# Editing a nanobody against a YCII-related domain-containing protein

The target is a YCII-related domain-containing protein from Actinomycetes, or possibly one domain of it.

Target sequence: MRFLLMHRLDESASEAWNPSPEFVARMGGLVEDWINRGILITAEGVHPSAKGARVRKEHGAAVSATDGPFTEAKEVIGGFVLINAADRAEAVAHAAQYADLFDAVEVEVRQVVEFEDLPA

Starting nanobody (VHH), numbered sequentially along the chain: QVQLVESGGGLVQPGGSLRLSCAASGFRFRIYNMNWVRQPPGKGLEWVSAIFFMWGSTYYADSVEGRFTIIRDNDKKMVYLQMTSLKTEDTAVYYCARVPYILTEDTVNGLDPEGQGTQVTVSS

Co-folded model of the target and the binder:
Amino acid sequence: MRFLLMHRLDESASEAWNPSPEFVARMGGLVEDWINRGILITAEGVHPSAKGARVRKEHGAAVSATDGPFTEAKEVIGGFVLINAADRAEAVAHAAQYADLFDAVEVEVRQVVEFEDLPA
Amino acid sequence: QVQLVESGGGLVQPGGSLRLSCAASGFRFRIYNMNWVRQPPGKGLEWVSAIFFMWGSTYYADSVEGRFTIIRDNDKKMVYLQMTSLKTEDTAVYYCARVPYILTEDTVNGLDPEGQGTQVTVSS
Repeated sequence: MRFLLMHRLDESASEAWNPSPEFVARMGGLVEDWINRGILITAEGVHPSAKGARVRKEHGAAVSATDGPFTEAKEVIGGFVLINAADRAEAVAHAAQYADLFDAVEVEVRQVVEFEDLPA
Repeated sequence: QVQLVESGGGLVQPGGSLRLSCAASGFRFRIYNMNWVRQPPGKGLEWVSAIFFMWGSTYYADSVEGRFTIIRDNDKKMVYLQMTSLKTEDTAVYYCARVPYILTEDTVNGLDPEGQGTQVTVSS
């Protein structure tokens, strides 16, 4: 099974998007371990919300777009990781290991839909 | 498989500038921290610079900070080292290195460079 790990960070934190060398070293070690164990499929970071936008379509309305930064949001998407795991419990255990690298983070764990999961 | 091909070295005078390039292939470039290391004549490897894969934060050895800039291009699978205000002490063979870790002075000497390197010579 594949799981999306989407993490959210507080942009106001002093080390957000400018992490310590220690954090970078620990993240690199985790990534290598996950590559060697076949856990990691891919990972990407995203820029702070100032380089982003939201696009909305509400029922009965035209599509709208709002440029960042997202000043009303406490936390914003900082990146994602796509992993292999046997089940949700294992994916959550991997997500906990990932989250433990941060001073503060939320990691949302979501199972990816497989072709075999779709209705006939 | 893994290939790192360094280029852009040459002979320059003190105070000069060079831009080194590293072409990467055969591995998942986007998820690796990329590093520059160098080997001065008759010496071991020295760590020079690193760039974090996730957000692109950059790190430099004290000896080069303010003079060198590391740049990565994930789409082209390239790493660059922009060198300015070059000194004779910068004379070395320069290698790019992919590792999951940030190299330190304690760990850099265990590295076996994967590429051929590119020679930088700073001389009057």

All structures and binding effects described here are predicted by computation, and none has been measured.

## Round 1: F52P

What happens when F52P puts proline in the binder's second binding loop, CDR2?

Result: Predicted affinity decreases sharply, and the starting design remains the baseline. Binder F52 rests against a hydrophobic patch formed by target P19, F23, V24 and M27. With proline, the binder cannot be placed reliably. Losing the aromatic ring and constraining the backbone could both contribute.

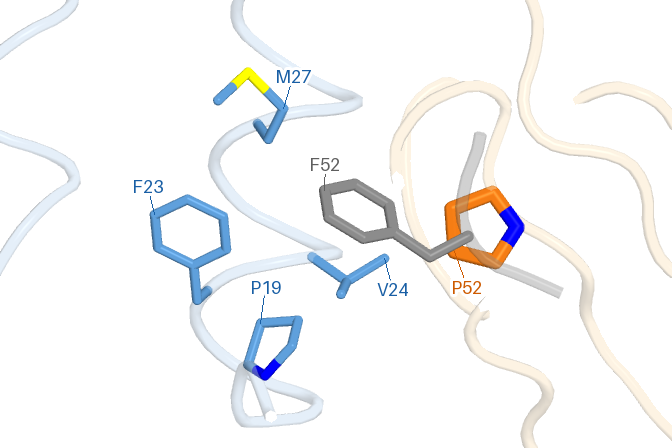
F52P beside target P19, F23, V24 and M27, with the old side chain gray, the new one orange and target residues blue. Throughout, dashed lines are the polar contacts of just the one model drawn; some don't hold up in repeat predictions, and the text doesn't count them.

## Round 2: S57P

How does S57P, farther along CDR2, fare?

Result: The edit is predicted to be deleterious, so serine stays. Binder S57 only grazes target loop residues W17, N18 and P19, yet the variant has no dependable binding position. With so little contact at stake, proline may be disturbing the shape of CDR2.

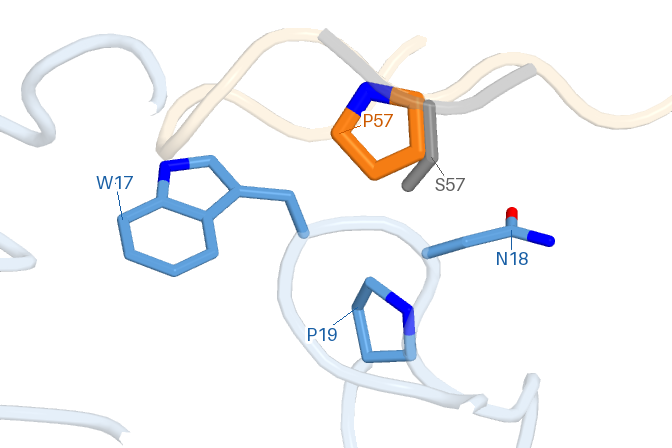
S57P next to target W17, N18 and P19.

## Round 3: N33R

What does N33R do in the binder's first loop, CDR1?

Result: Predicted binding is much weaker, and the edit is dropped. Binder N33 lightly touches V24 and G28 on a target helix. The arginine variant's placement is uncertain, perhaps because a long, charged side chain fits poorly against this nonpolar surface.

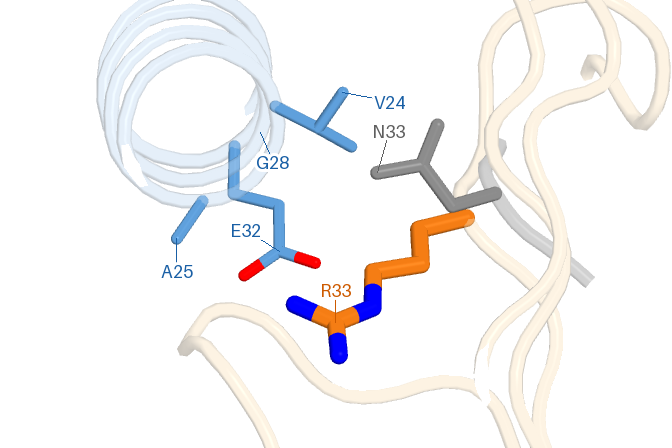
N33R with target V24, A25, G28 and E32.

## Round 4: P100F

What follows from P100F in the binder's third loop, CDR3?

Result: Predicted affinity increases, and P100F enters the baseline. Proline lies against target G28 and E32, and phenylalanine extends that contact to V31 and I35. Because G28 has no side chain, it probably leaves room for a ring along the helix. Binder M54 also gains target M27 and binder W55 gains target H7, while binder Y32 loses target I35.

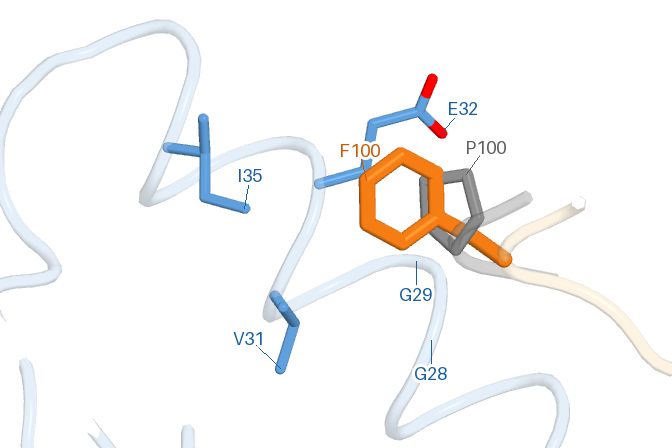
P100F against target G28, G29, V31, E32 and I35.

## Round 5: I31L

Does I31L, an exchange of isomers in CDR1, matter?

Result: Predicted affinity is higher, so I31L is carried forward with P100F. Isoleucine contacts target I35, whereas leucine meets target L40 and A43. Both side chains are hydrophobic and equal in size, suggesting that leucine's branch, farther from the backbone, suits this surface better.

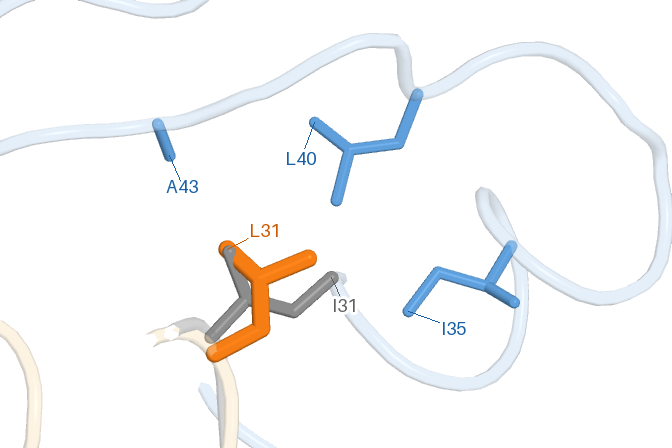
I31L among target I35, L40 and A43.

## Round 6: N33M

How does the design respond to N33M in CDR1?

Result: The predicted effect is negative, and N33 remains. Methionine settles against target V24, which asparagine only brushes, and binder L31 and I102 add contacts. However, binder M54 loses target H7 and M27. The extra bulk may shift the binder at the expense of CDR2.

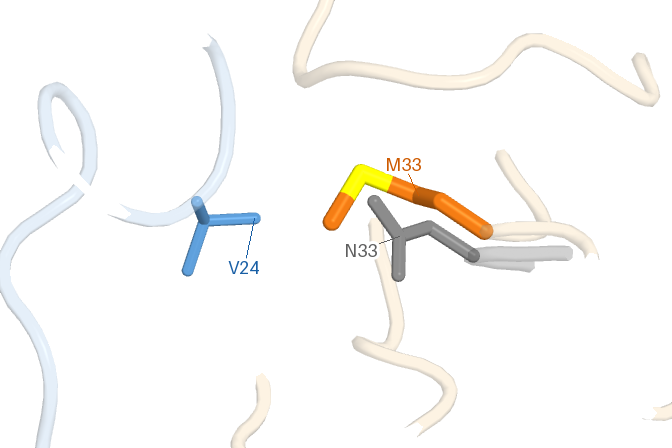
N33M beside target V24.

## Round 7: W55K

What is the effect of W55K in CDR2?

Result: Predicted affinity is far lower, and tryptophan is kept. Binder W55 nestles among target H7, L9, W17, P19, F23, G45 and F102 and hydrogen-bonds to the backbone of target G78. No reliable complex emerges with lysine, whose slender, charged side chain probably cannot fill this largely nonpolar pocket.

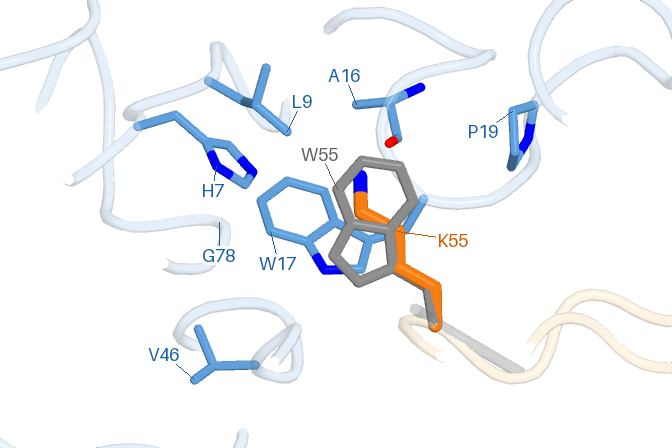
W55K laid onto the earlier design's pose, with target H7, L9, A16, W17, P19, V46 and G78.

## Round 8: Y59V

What does Y59V change, just past CDR2?

Result: Predicted binding is weaker, so the baseline stands. Binder Y59 covers target P21 and V24 and hydrogen-bonds to the backbone of target P19. Valine retains only P21, consistent with its shorter reach and lack of a hydroxyl. Other contacts shift too: CDR1 gains some, but binder M54, W55 and F100 lose some.

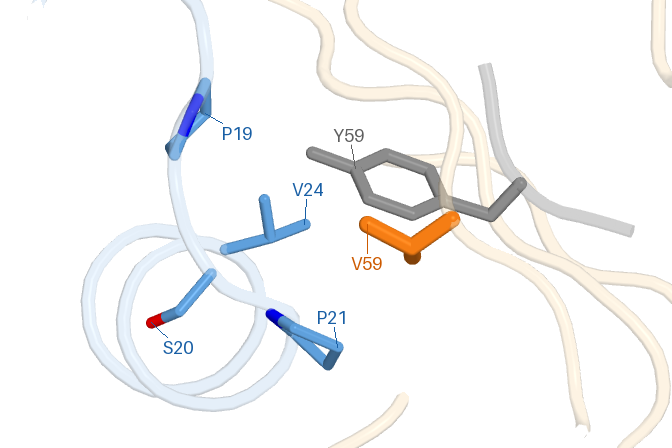
Y59V near target P19, S20, P21 and V24.

## Round 9: R28Q

What if R28Q removes a positive charge from CDR1?

Result: Predicted affinity decreases, and arginine stays. Binder R28 hydrogen-bonds to the backbone of I41 in a target strand, which glutamine scarcely reaches. Binder L31 picks up target I35 and T42, but this apparently does not make up for the lost bond.

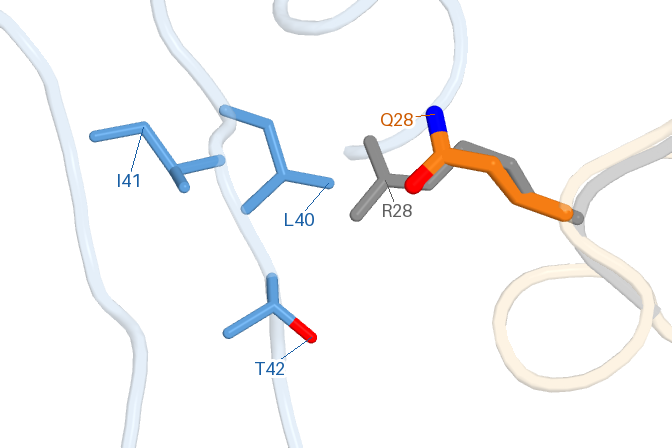
R28Q alongside target L40, I41 and T42.

## Round 10: N33E

How does N33E, which adds a negative charge to CDR1, turn out?

Result: It is predicted to be deleterious and is not kept. Asparagine skims target V24, and glutamate only skims V24, A25 and G28. Binder R28, L31 and Y32 all gain contacts, so the contacts do not explain the outcome. Partly burying an unpaired charge is one possible cost.

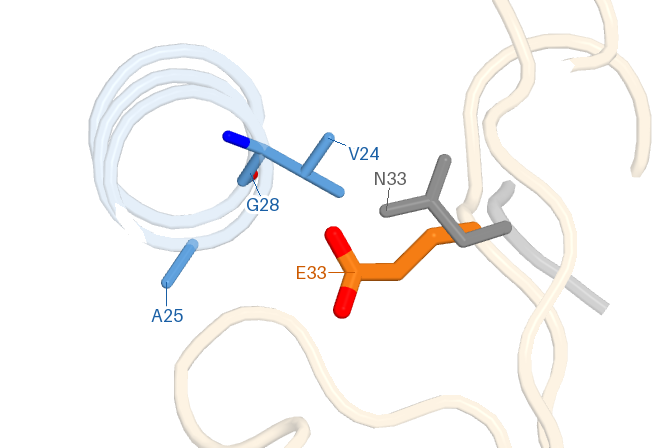
N33E facing target V24, A25 and G28.

## Round 11: W55F

What happens when W55F gives CDR2 a smaller aromatic side chain?

Result: Predicted affinity is lower, and W55 remains. Phenylalanine still meets target W17, P19 and G45, but loses tryptophan's packing with H7, L9, F23 and F102. It also has no ring NH to donate to the target G78 backbone. Aromatic character alone seems insufficient for this pocket.

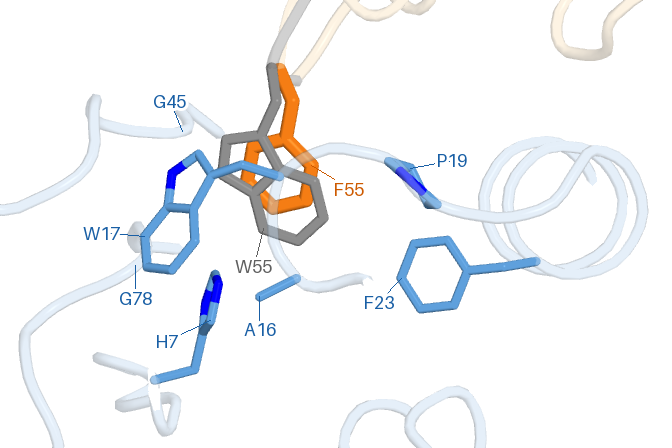
W55F among target H7, A16, W17, P19, F23, G45 and G78.

## Round 12: Y101L

What comes of Y101L in CDR3?

Result: The predicted effect is negative, leaving the baseline unchanged. Binder Y101 has only glancing contact with target A25 at this stage, while leucine sits against A25 and G28. Binder L31 gains target I35, but binder M54 loses target H7. Closer packing here may compromise the fit elsewhere.

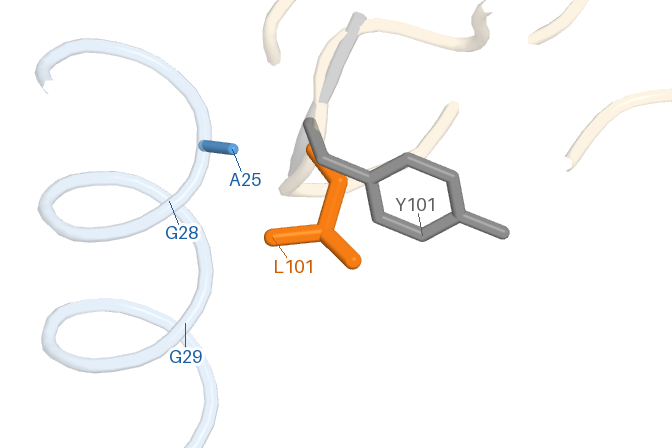
Y101L beside target A25, G28 and G29.

## Round 13: R28V

How does R28V, a short hydrophobic replacement in CDR1, perform?

Result: Predicted binding is weaker, and the edit is set aside. Valine's side chain cannot form arginine's hydrogen bond to the target I41 backbone and finds no lasting contact. Binder L31 also loses target L40. Together with R28Q, this suggests a need for a long hydrogen-bond donor.

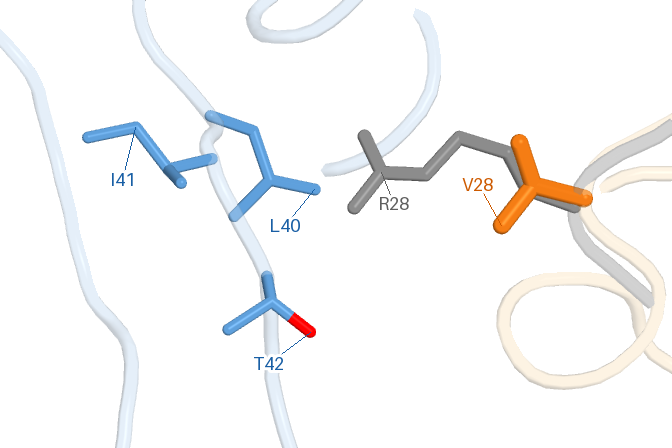
R28V with target L40, I41 and T42.

## Round 14: Y101G

What if Y101G removes a CDR3 side chain altogether?

Result: Predicted affinity increases, and Y101G joins I31L and P100F in the baseline. Tyrosine grazes target A25, and glycine is similarly light on V24, A25 and G28. Neighboring binder I102 now rests on target A25, while binder L31 loses target A43. Glycine's small size or flexibility may help the loop settle against the helix in a way that tyrosine and leucine do not.

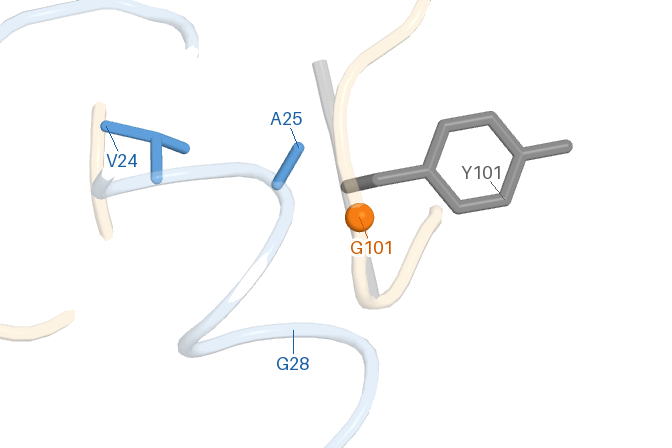
Y101G near target V24, A25 and G28.

## Round 15: F100P

What does F100P, restoring the original CDR3 proline, do in this baseline?

Result: Predicted affinity decreases, so F100 stays. Its packing against target G28, V31, E32 and I35 gives way to faint contacts along the helix, and binder I102 loses target A25. Binder L31 and Y32 take up target I35, but appear unable to compensate for the ring.

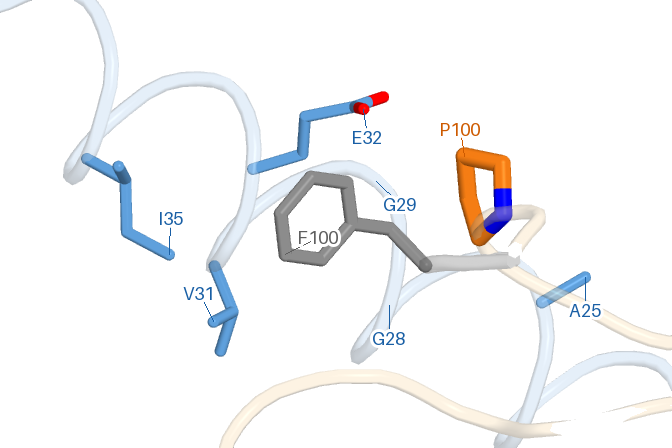
F100P along target A25, G28, G29, V31, E32 and I35.

## Round 16: Y59L

How does Y59L fare at the edge of CDR2?

Result: The edit is predicted to be deleterious, and tyrosine is retained. Leucine holds no stable target contact, giving up P21, V24 and the hydrogen bond to the P19 backbone, although binder S57 now leans on target P19. As with valine, hydrophobicity seems no substitute for tyrosine's reach and hydroxyl.

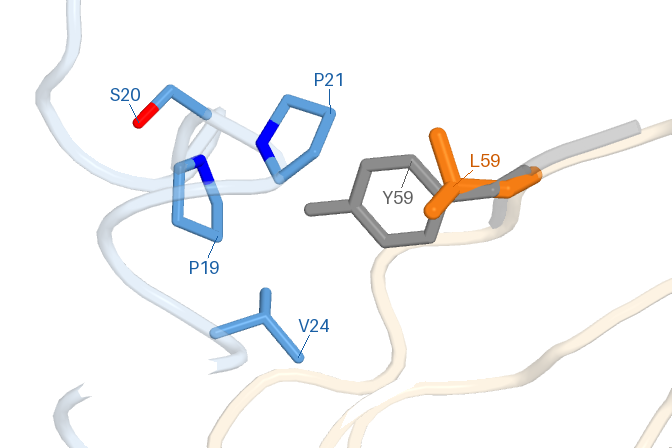
Y59L next to target P19, S20, P21 and V24.

## Round 17: F100N

What happens when F100N places a small polar side chain in CDR3?

Result: Predicted affinity is lower, and the baseline holds. Asparagine keeps contact with target E32 but loses G28, V31 and I35. Binder L31 and Y32 gain contacts nearby, yet the small amide is probably a poor match for the helix's hydrophobic face.

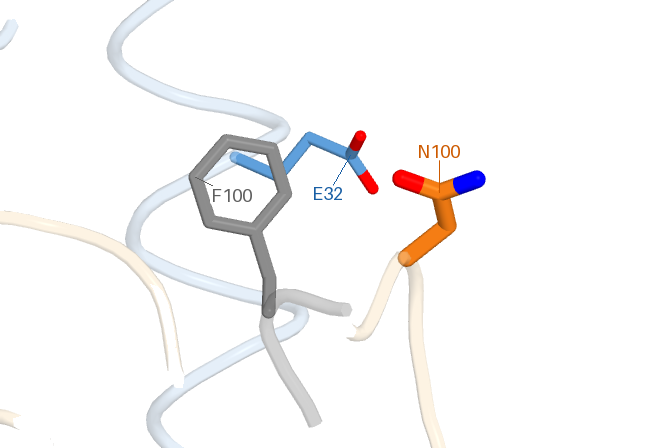
F100N beside target E32, with the old binder laid onto the new pose.

## Which design is best overall?

The best design carries I31L, P100F and Y101G. Its predicted binding is much stronger than the starting design's, and its interface is modelled with confidence.

Final sequence: QVQLVESGGGLVQPGGSLRLSCAASGFRFRLYNMNWVRQPPGKGLEWVSAIFFMWGSTYYADSVEGRFTIIRDNDKKMVYLQMTSLKTEDTAVYYCARVFGILTEDTVNGLDPEGQGTQVTVSS

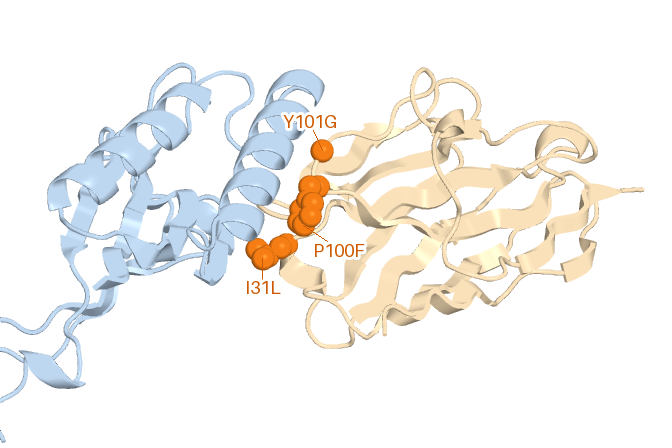
The whole final complex, with the target pale blue, the binder pale orange and side chains that differ from the start as orange spheres.

## What does this target want from a binder?

The predictions favor aromatic side chains on the target's nonpolar surfaces. Binder W55 fills the pocket around target L9, W17 and F23 and bonds to the G78 backbone. Binder F52 covers the patch from target P19 to M27, and binder F100 follows the helix from target G28 to I35. Binder F53, M54 and I102 also contact that helix, though no edit tests them.

Around this core, the predictions favor long hydrogen-bond donors that reach the target backbone: binder R28 to target I41, and binder Y59 to target P19. Among the residues tried, they prefer leucine at binder position 31, asparagine at 33 and glycine at 101.

They disfavor proline at binder positions 52, 57 and 100, smaller side chains at 28, 55, 59 and 100, and longer or charged ones at 33. Added local packing does not ensure higher predicted affinity, as N33M and Y101L show.